Designing a nanobody against a Xanthomonas albilineans XVIPCD protein

The target is the XVIPCD domain-containing protein from Xanthomonas albilineans: MAAERAKTGEAPPRAHSPEYLVALARIQRITAAIENGDRETLRKEGEAFTNSPRGQAIMAQARAIVQREEQERARQEAQRPPRDPREAGHPDHALNQSIRAQVERLHTRNGICPTNKTLDHLTASVALNARESGLARVDQLHFNADKSAIVAEKKSDGSDFLPRFSSTNIQQAMQTPPEQAYQRMADETQRQADVQQMIQQQMAQSRQGPSQGR

The starting nanobody, numbered sequentially and not by an antibody scheme, is: EVQLVESGGGLVQPGGSLRLSCAASGVTFSVPGAGWFRQAPGKGREFVATHLSIGDDPRTNYADSVKGRFTISRDNAGNSVYLQMNSLRAEDTAVYYCLFQILSSKNTGRAEDYWGQGTQVTVSS

Structure prediction before any mutation:
Amino acid sequence: MAAERAKTGEAPPRAHSPEYLVALARIQRITAAIENGDRETLRKEGEAFTNSPRGQAIMAQARAIVQREEQERARQEAQRPPRDPREAGHPDHALNQSIRAQVERLHTRNGICPTNKTLDHLTASVALNARESGLARVDQLHFNADKSAIVAEKKSDGSDFLPRFSSTNIQQAMQTPPEQAYQRMADETQRQADVQQMIQQQMAQSRQGPSQGR
Amino acid sequence: EVQLVESGGGLVQPGGSLRLSCAASGVTFSVPGAGWFRQAPGKGREFVATHLSIGDDPRTNYADSVKGRFTISRDNAGNSVYLQMNSLRAEDTAVYYCLFQILSSKNTGRAEDYWGQGTQVTVSS
Repeated sequence: MAAERAKTGEAPPRAHSPEYLVALARIQRITAAIENGDRETLRKEGEAFTNSPRGQAIMAQARAIVQREEQERARQEAQRPPRDPREAGHPDHALNQSIRAQVERLHTRNGICPTNKTLDHLTASVALNARESGLARVDQLHFNADKSAIVAEKKSDGSDFLPRFSSTNIQQAMQTPPEQAYQRMADETQRQADVQQMIQQQMAQSRQGPSQGR
Repeated sequence: EVQLVESGGGLVQPGGSLRLSCAASGVTFSVPGAGWFRQAPGKGREFVATHLSIGDDPRTNYADSVKGRFTISRDNAGNSVYLQMNSLRAEDTAVYYCLFQILSSKNTGRAEDYWGQGTQVTVSS
């Protein structure tokens, strides 16, 4: 209370100053009108406050504080790292959305209308299994013969003459919460980064060790 | 345990034909991909042909150097792959390797590559 008033550069009203007594009387009238359901008095007091210079200044200050806090909260939310690949800005968002569209197309071309739950579960597990199998992209999805699994294909390109495949068990995917699959995908991404870092450190040590002794 | 057996290589005159076969045993689930590669003396292993048999629409792909002369096929079970080689040329001389890409179970997993030991094809007068 006292610290906030000091920030505005105005001294707080003394307890018995004319301004304090007017404010106290107004609060007492409003409180009584609320208790008695006196809408006319509430309307009049609201209009008098809204039209007064002090009321306009207080309302403007309150609006500015709320707006500043909303802007700060929005800035902090925008700076929060994406939780998982479903969120825009996540490094795997494009992969996730590509797989989701492919899961939907695979079902619809086979005469199946998938629910959002089905899409969420299958997308997450296919993305996880593609990552664990070393597929940097998924170019096409297939059902196996009895439709118990989805086979993800990375088509061949100029750098790799062979297609690559990973399999996802549909029943297992439907029993796996998407959040769990995405967490395992993040864990696998970290494991791959750690292995790469270890390889780079071994290369740096080998270069220094042999050259120093020779 | 997966095992591959290649056969059908040999010596043939230019313009002749050979049929290579490769059979996989020990397959417990599916073979989405199969193919042939070759390696001439002093060169790296090069792509010849692939046959994909997943979903409703099997696909074949060929190296440009063999299109129209070679035909890849698979038996109905998909555990054998064949390469019909027609109009053979001296530059087709190589060791030919079959490849199977095998999913070992219905469980979640990666298809693994299994290579044959190779069969010699020699095209000479």

Every structure and every change in binding described here is computed, and none has been measured.

What happens to predicted affinity when the binder has arginine in place of Lys106? It holds steady, and the starting design stays. Lys106, in the CDR3 loop, forms a salt bridge with the target's Asp146, whereas arginine only grazes the target's Asn169. Losing the bridge at no evident cost suggests that it contributes little.

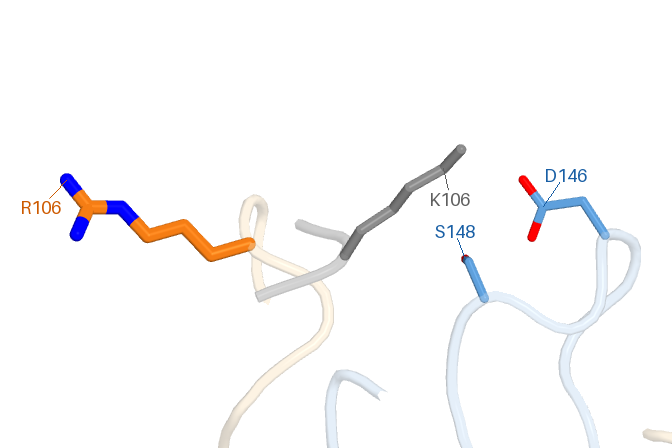
Arginine (orange) in place of Lys106 (gray), with the target's Asp146 and Ser148 in blue. In every panel, a dashed line is a polar contact in that particular model; a bond that most other predictions lack is treated as absent in the text.

Do glutamine in place of Leu52 and threonine in place of Arg110 together make the binder less effective? No, it is predicted to be more effective, and this becomes the best design so far. In CDR2, Leu52 rests against the target's Pro163 and Phe165, and glutamine keeps only the proline contact. In CDR3, threonine lies against the target's Ser133 as arginine did, but adds a hydrogen bond to it. The binder's Arg59 also settles against the target's Lys155. The new bond may help, though neither mutation can be credited alone.

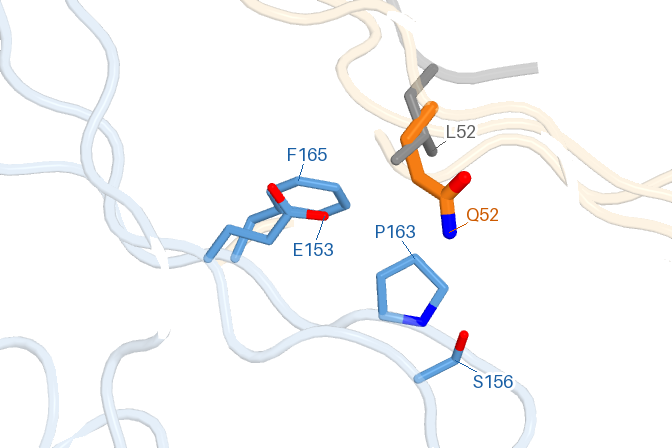
Glutamine in place of Leu52, with the target's Glu153, Ser156, Pro163 and Phe165.

Where does a variant with glycine in place of Pro32 and isoleucine in place of Thr108 land relative to the best design so far? Far below it in predicted binding, so both are dropped. Pro32, in CDR1, sits against the target's Phe165. Thr108, in CDR3, touches the target's Asn129 and hydrogen-bonds to its Gln172 and the backbone of its Asn169. The variant cannot be placed reliably on the target. Glycine removes a rigid ring and isoleucine removes a hydroxyl, and either loss could be responsible.

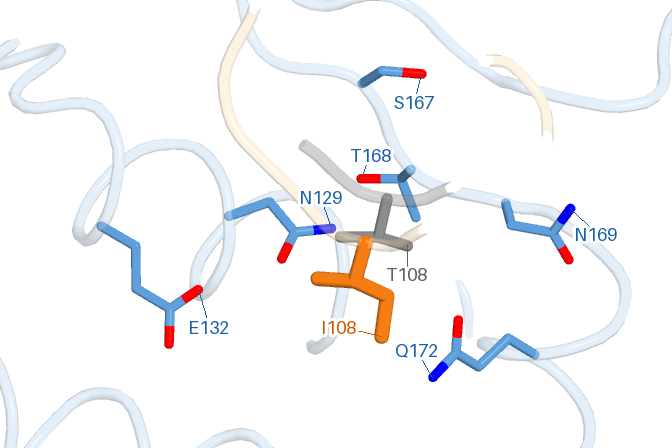
Isoleucine in place of Thr108, with target residues including Asn129, Asn169 and Gln172.

Is a variant with asparagine in place of Gly109 going to bind worse? No, it is expected to bind about equally, and glycine stays. Both residues pair their CDR3 backbone with that of the target's Ser167. Asparagine also touches and hydrogen-bonds to the target's Asn129, and its backbone bonds to the target's Ser133. Meanwhile the binder's Phe29 loses contact with the target's Asn144. Extra hydrogen bonds need not bring a net gain, perhaps because polar groups must shed water to form them.

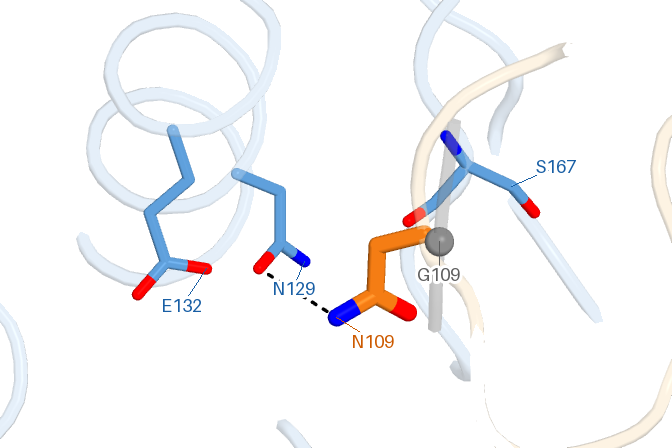
Asparagine in place of Gly109, with the target's Asn129, Glu132 and Ser167.

Is predicted binding increased, decreased or unchanged by serine in place of Asn107? Unchanged, and the mutation is not kept. Either side chain at this CDR3 position only brushes the target's Ser167 and Asn169, so exchanging one small polar residue for another probably disturbs little.

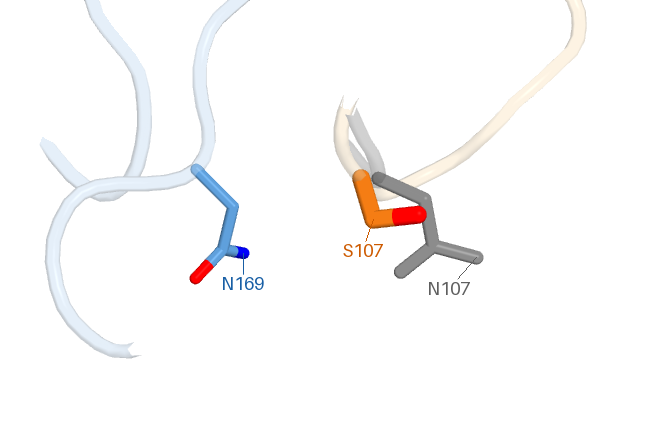
Serine in place of Asn107, with the target's Asn169.

How does modelled affinity respond to tyrosine in place of Leu103? It holds steady, so leucine remains. This CDR3 leucine lies against the target's Val151 and Ser167, and the larger ring reaches Phe165 as well. The binder's Ile54 gains contact with that same phenylalanine, and its Asn107 engages the target's Ser148 and Ala149. However, the binder's Phe29 and Arg59 slip off the target's Asn144 and Lys155, respectively. The gains and losses may cancel.

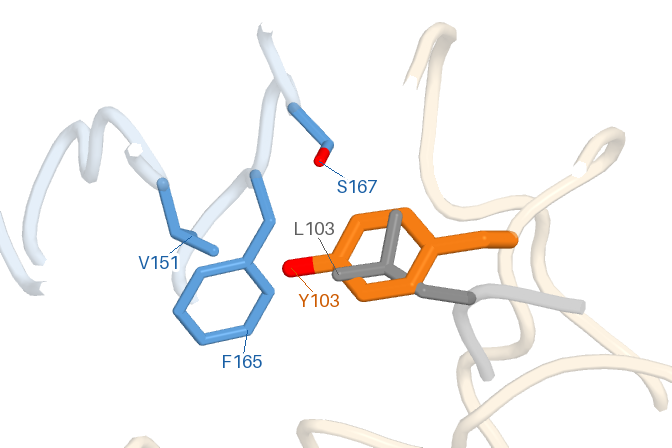
Tyrosine in place of Leu103, with the target's Val151, Phe165 and Ser167.

Does threonine in place of Leu99 render the binder less effective? No, it is computed to be equally effective, and the design stays as it is. Leu99, in CDR3, makes a hydrophobic contact with the target's Leu162, which the shorter threonine scarcely reaches. The binder's Gln101 gains packing against the target's Pro163, which may compensate.

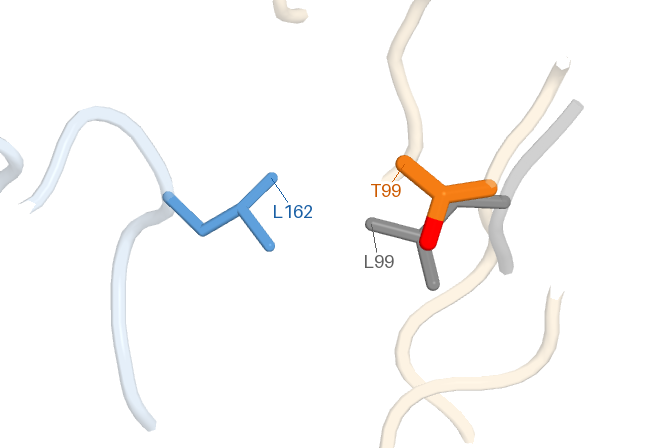
Threonine in place of Leu99, with the target's Leu162.

Where does tryptophan in place of Gln52 leave the binder relative to the best design so far? Far below it in predicted binding, and glutamine is retained. Tryptophan keeps the contact with the target's Pro163 and adds Phe165. Elsewhere, the binder's Phe29, Arg59 and Leu103 lose their respective packing against the target's Asn144, Lys155 and Val151. A plausible reading is that the bulky ring fits only by displacing other parts of the interface.

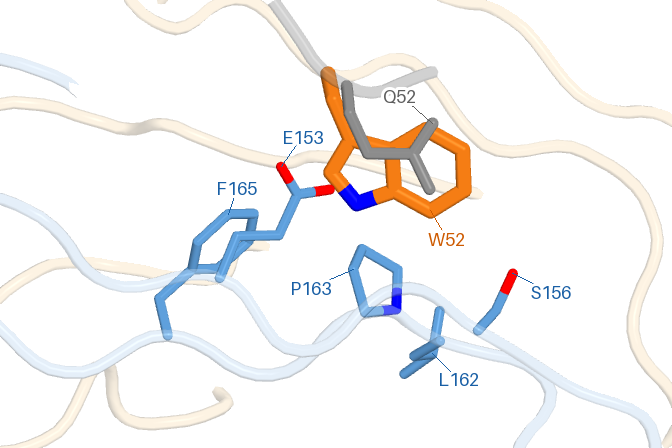
Tryptophan in place of Gln52, with target residues including Glu153, Pro163 and Phe165.

Will the design bind worse with serine in place of Gly109? No, it is predicted to bind better, and serine joins Gln52 and Thr110 in the best design so far. It preserves the backbone pairing with the target's Ser167, nestles against the target's Asn129 and makes a backbone hydrogen bond to its Ser133. The binder's Phe29 again leaves the target's Asn144. Asparagine made similar contacts without a gain, so contacts alone do not explain the difference; the smaller serine may fit with less strain.

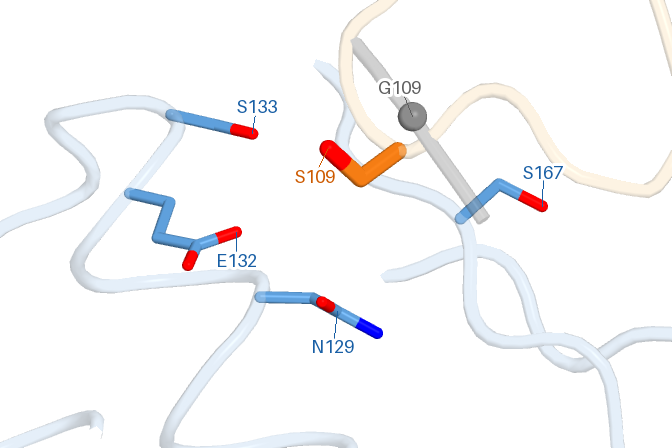
Serine in place of Gly109, with the target's Asn129, Glu132, Ser133 and Ser167.

Does isoleucine in place of Ala111 increase binding, decrease it or leave it unchanged? Predicted binding decreases, so alanine stays. This CDR3 alanine touches the target's Phe165 and shares a backbone hydrogen bond with it. Isoleucine touches both Phe165 and Ser166 but loses that bond. The binder's Thr110 also stops packing against the target's Ser133, and its Arg59 loses a hydrogen bond to the target's Gln140 and packing against Lys155. The branched side chain probably holds the two backbones apart.

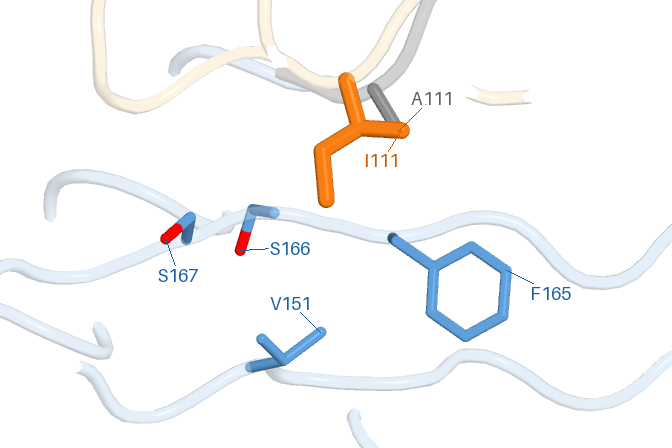
Isoleucine in place of Ala111, with the target's Val151, Phe165, Ser166 and Ser167.

What happens to affinity with tyrosine in place of Leu103, now that the binder carries Ser109? Predicted affinity falls sharply, and the mutation is discarded. Leucine here rests on the target's Ser167. Tyrosine adds Ser166 but misses Val151 and Phe165, which it reached in the earlier round. The binder's Ile54 gains the target's Phe165, while its Arg59 loses the bond to Gln140 and the packing against Lys155 on the target. A once neutral mutation is now costly, possibly because Ser109 leaves the loop less free to accommodate a ring.

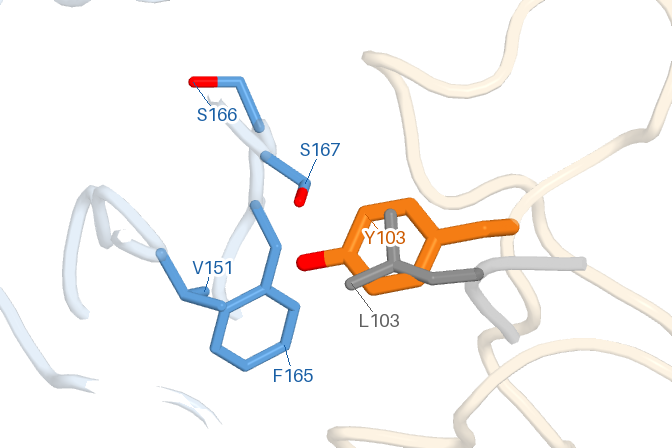
Tyrosine in place of Leu103, with the target's Val151, Phe165, Ser166 and Ser167.

Is the binder less effective with glutamine in place of Phe29? Yes, it is predicted to be much less effective, so phenylalanine stays. This CDR1 residue only skims the target's Asn144, Ser148, Ala149 and Ser167. Glutamine makes no lasting contact, and the binder's Arg59 loses its hydrogen bond to the target's Gln140. Such modest changes hardly explain so large an effect; the ring may help support the binder's own loops.

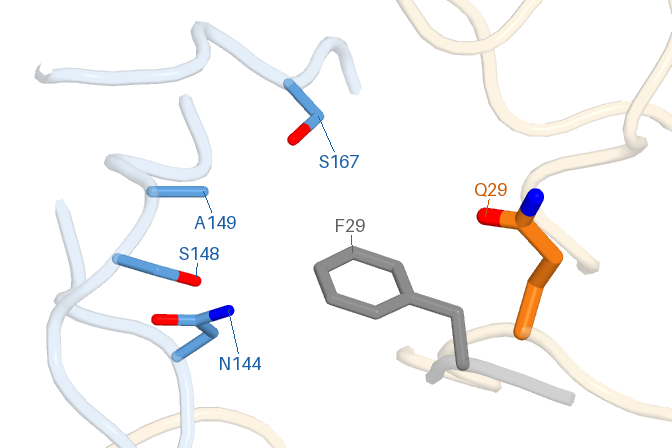
Glutamine in place of Phe29, with the target's Asn144, Ser148, Ala149 and Ser167.

Where does a variant with lysine in place of Gln52 land against the best design so far? Above it in predicted binding, and lysine is carried forward with Ser109 and Thr110. By this round, glutamine hydrogen-bonds to the target's His142 and leans on its Phe165. Lysine gives up the bond, keeps Phe165 and lies along the target's Glu153. The binder's Ile54 also gains Phe165, and its Asp57 bonds to the target's Gln140. A flexible hydrocarbon chain with a positive tip plausibly suits a site between an aromatic ring and an acid, although no salt bridge appears in this model.

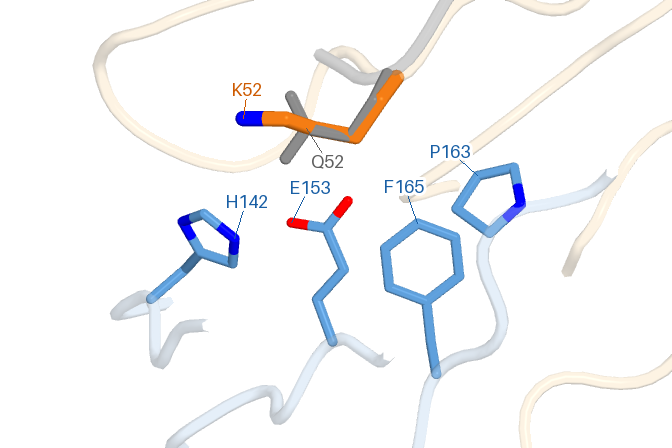
Lysine in place of Gln52, with the target's His142, Glu153, Pro163 and Phe165.

Is a variant with arginine in place of Gly55 and isoleucine in place of Leu103 going to bind worse? Yes, it is expected to, and neither mutation is kept. Gly55, in CDR2, is in faint contact with the target's His142, whereas arginine brings a positive charge near the target's Lys147. Isoleucine meets the target's Ser167 as leucine does, and the binder's Lys52 now forms a salt bridge with the target's Glu153. Charge repulsion is a reasonable suspect, but it cannot be separated from the changed shape at position 103.

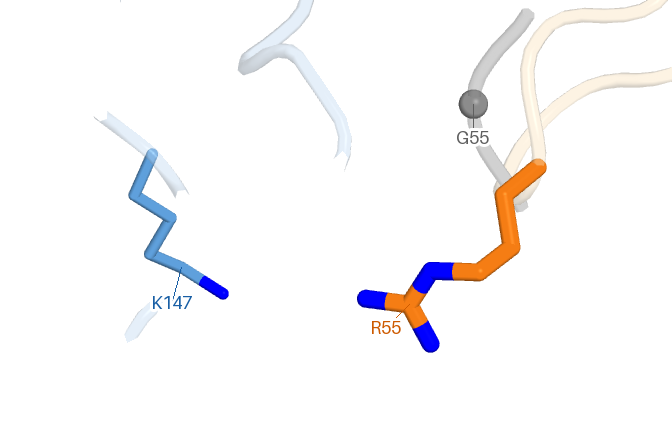
Arginine in place of Gly55, with the target's Lys147 and the previous binder laid onto the new pose.

Is binding increased, decreased or unchanged with serine in place of Leu103? It is greatly decreased in the prediction, and leucine stays. Leucine sits against the target's Ser167, but the variant has no dependable bound arrangement from which to read new contacts. Serine is small and polar, so it may fail to fill the space that leucine occupies.

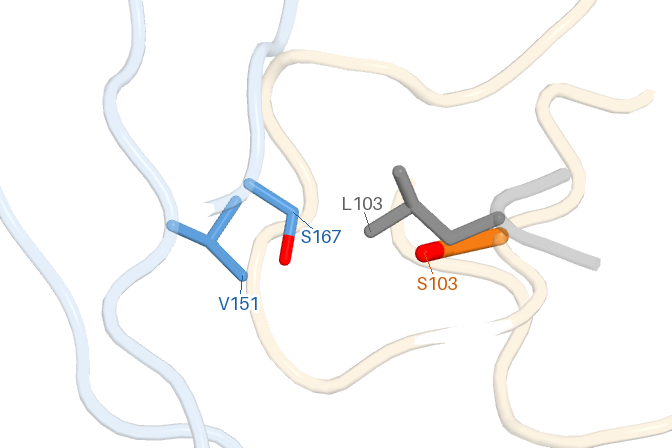
Serine in place of Leu103, laid onto the earlier design's pose, with the target's Val151 and Ser167.

What becomes of affinity with histidine in place of Lys52? Computed affinity drops steeply, so lysine remains. Histidine keeps the target's Phe165 but trades Glu153 for Pro163. The binder's Asp57 loses its bond to the target's Gln140, and its Arg59 no longer packs against the target's Lys155. Being shorter, stiffer and mostly uncharged, histidine probably cannot stand in for lysine beside the acid.

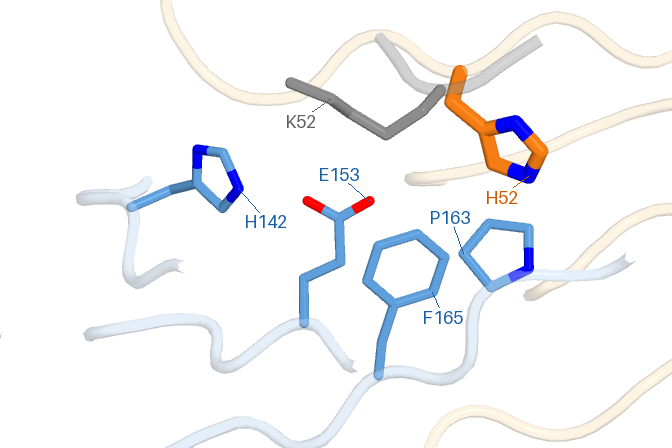
Histidine in place of Lys52, with the target's His142, Glu153, Pro163 and Phe165.

Do isoleucine in place of Lys52 and tyrosine in place of Thr108 render the binder less effective? Yes, it is modelled as less effective, and both are set aside. Isoleucine likewise touches the target's Pro163 and Phe165 and leaves Glu153. Thr108 by now only grazes the target's Ser167, as does tyrosine. The binder's Phe29, Leu103 and Lys106 gain contacts with the target's Asn144, Val151 and Ser148, respectively. Losing the lysine beside Glu153 may outweigh these, though the tyrosine could share the blame.

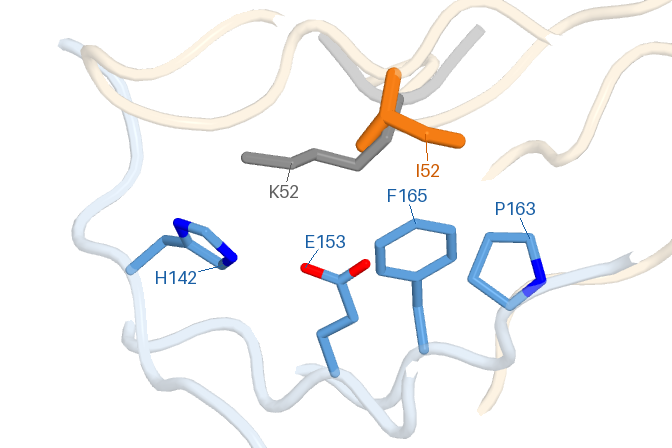
Isoleucine in place of Lys52, with the target's His142, Glu153, Pro163 and Phe165.

Where does asparagine in place of Leu103 put the binder relative to the best design so far? Far below it in predicted binding, and leucine is kept. Whereas leucine rests on the target's Ser167, this variant yields no trustworthy placement. Asparagine is close to leucine in size, which suggests that hydrophobic character matters here as well as bulk.

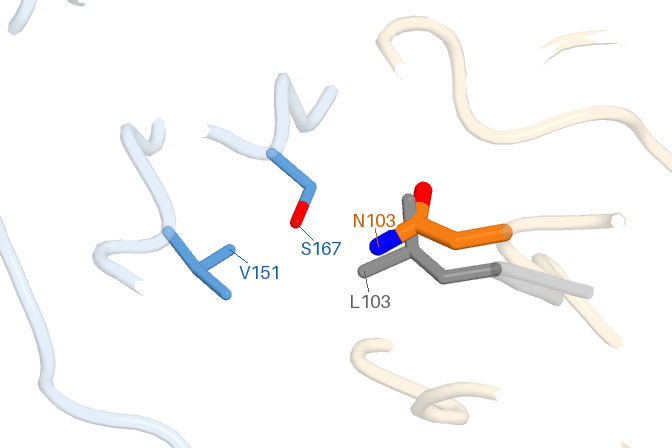
Asparagine in place of Leu103, laid onto the earlier design's pose, with the target's Val151 and Ser167.

The best design overall has lysine in place of Leu52, serine in place of Gly109 and threonine in place of Arg110. It is predicted to bind far better than the start, through a confidently modelled interface, and its sequence is: EVQLVESGGGLVQPGGSLRLSCAASGVTFSVPGAGWFRQAPGKGREFVATHKSIGDDPRTNYADSVKGRFTISRDNAGNSVYLQMNSLRAEDTAVYYCLFQILSSKNTSTAEDYWGQGTQVTVSS

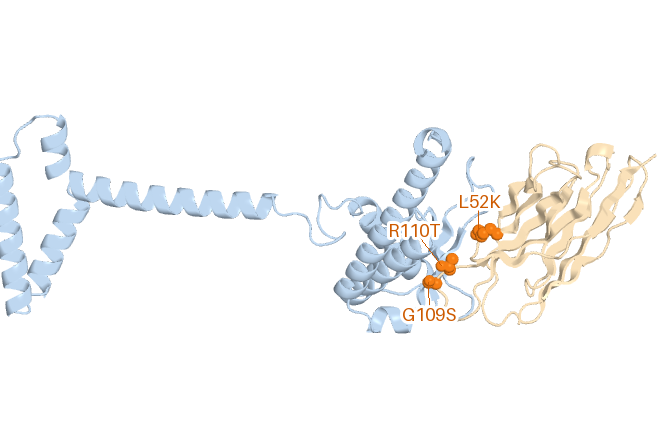
The final complex, with the target pale blue, the binder pale orange and the side chains that differ from the start as orange spheres.

The predictions favor a binder whose CDR3 backbone pairs with the target's strand at Phe165 and Ser167, using a small serine at 109 and alanine at 111. Threonine at 110 adds a hydrogen bond to the target's Ser133, although it was never tested alone. Hydrophobic contacts surround this pairing: the binder's Pro32 and Ile54 meet the target's Phe165, its Phe37 and Leu99 meet Leu162, and its Phe47 meets Phe161. The binder's Arg59 and Asp113, never varied, form salt bridges with the target's Glu153 and Arg164.

The predictions also favor a flexible, positive lysine at binder position 52, a hydrophobic leucine at 103 and phenylalanine at 29, while tolerating the mutations tried at 99, 106 and 107. They disfavor rings at 52, a bulky branched residue at 111, and small polar residues at 103, along with tyrosine there once Ser109 is present. With less certainty, because these came in pairs, they discourage a positive charge at 55 near the target's Lys147 and the joint loss of the binder's Pro32 and Thr108.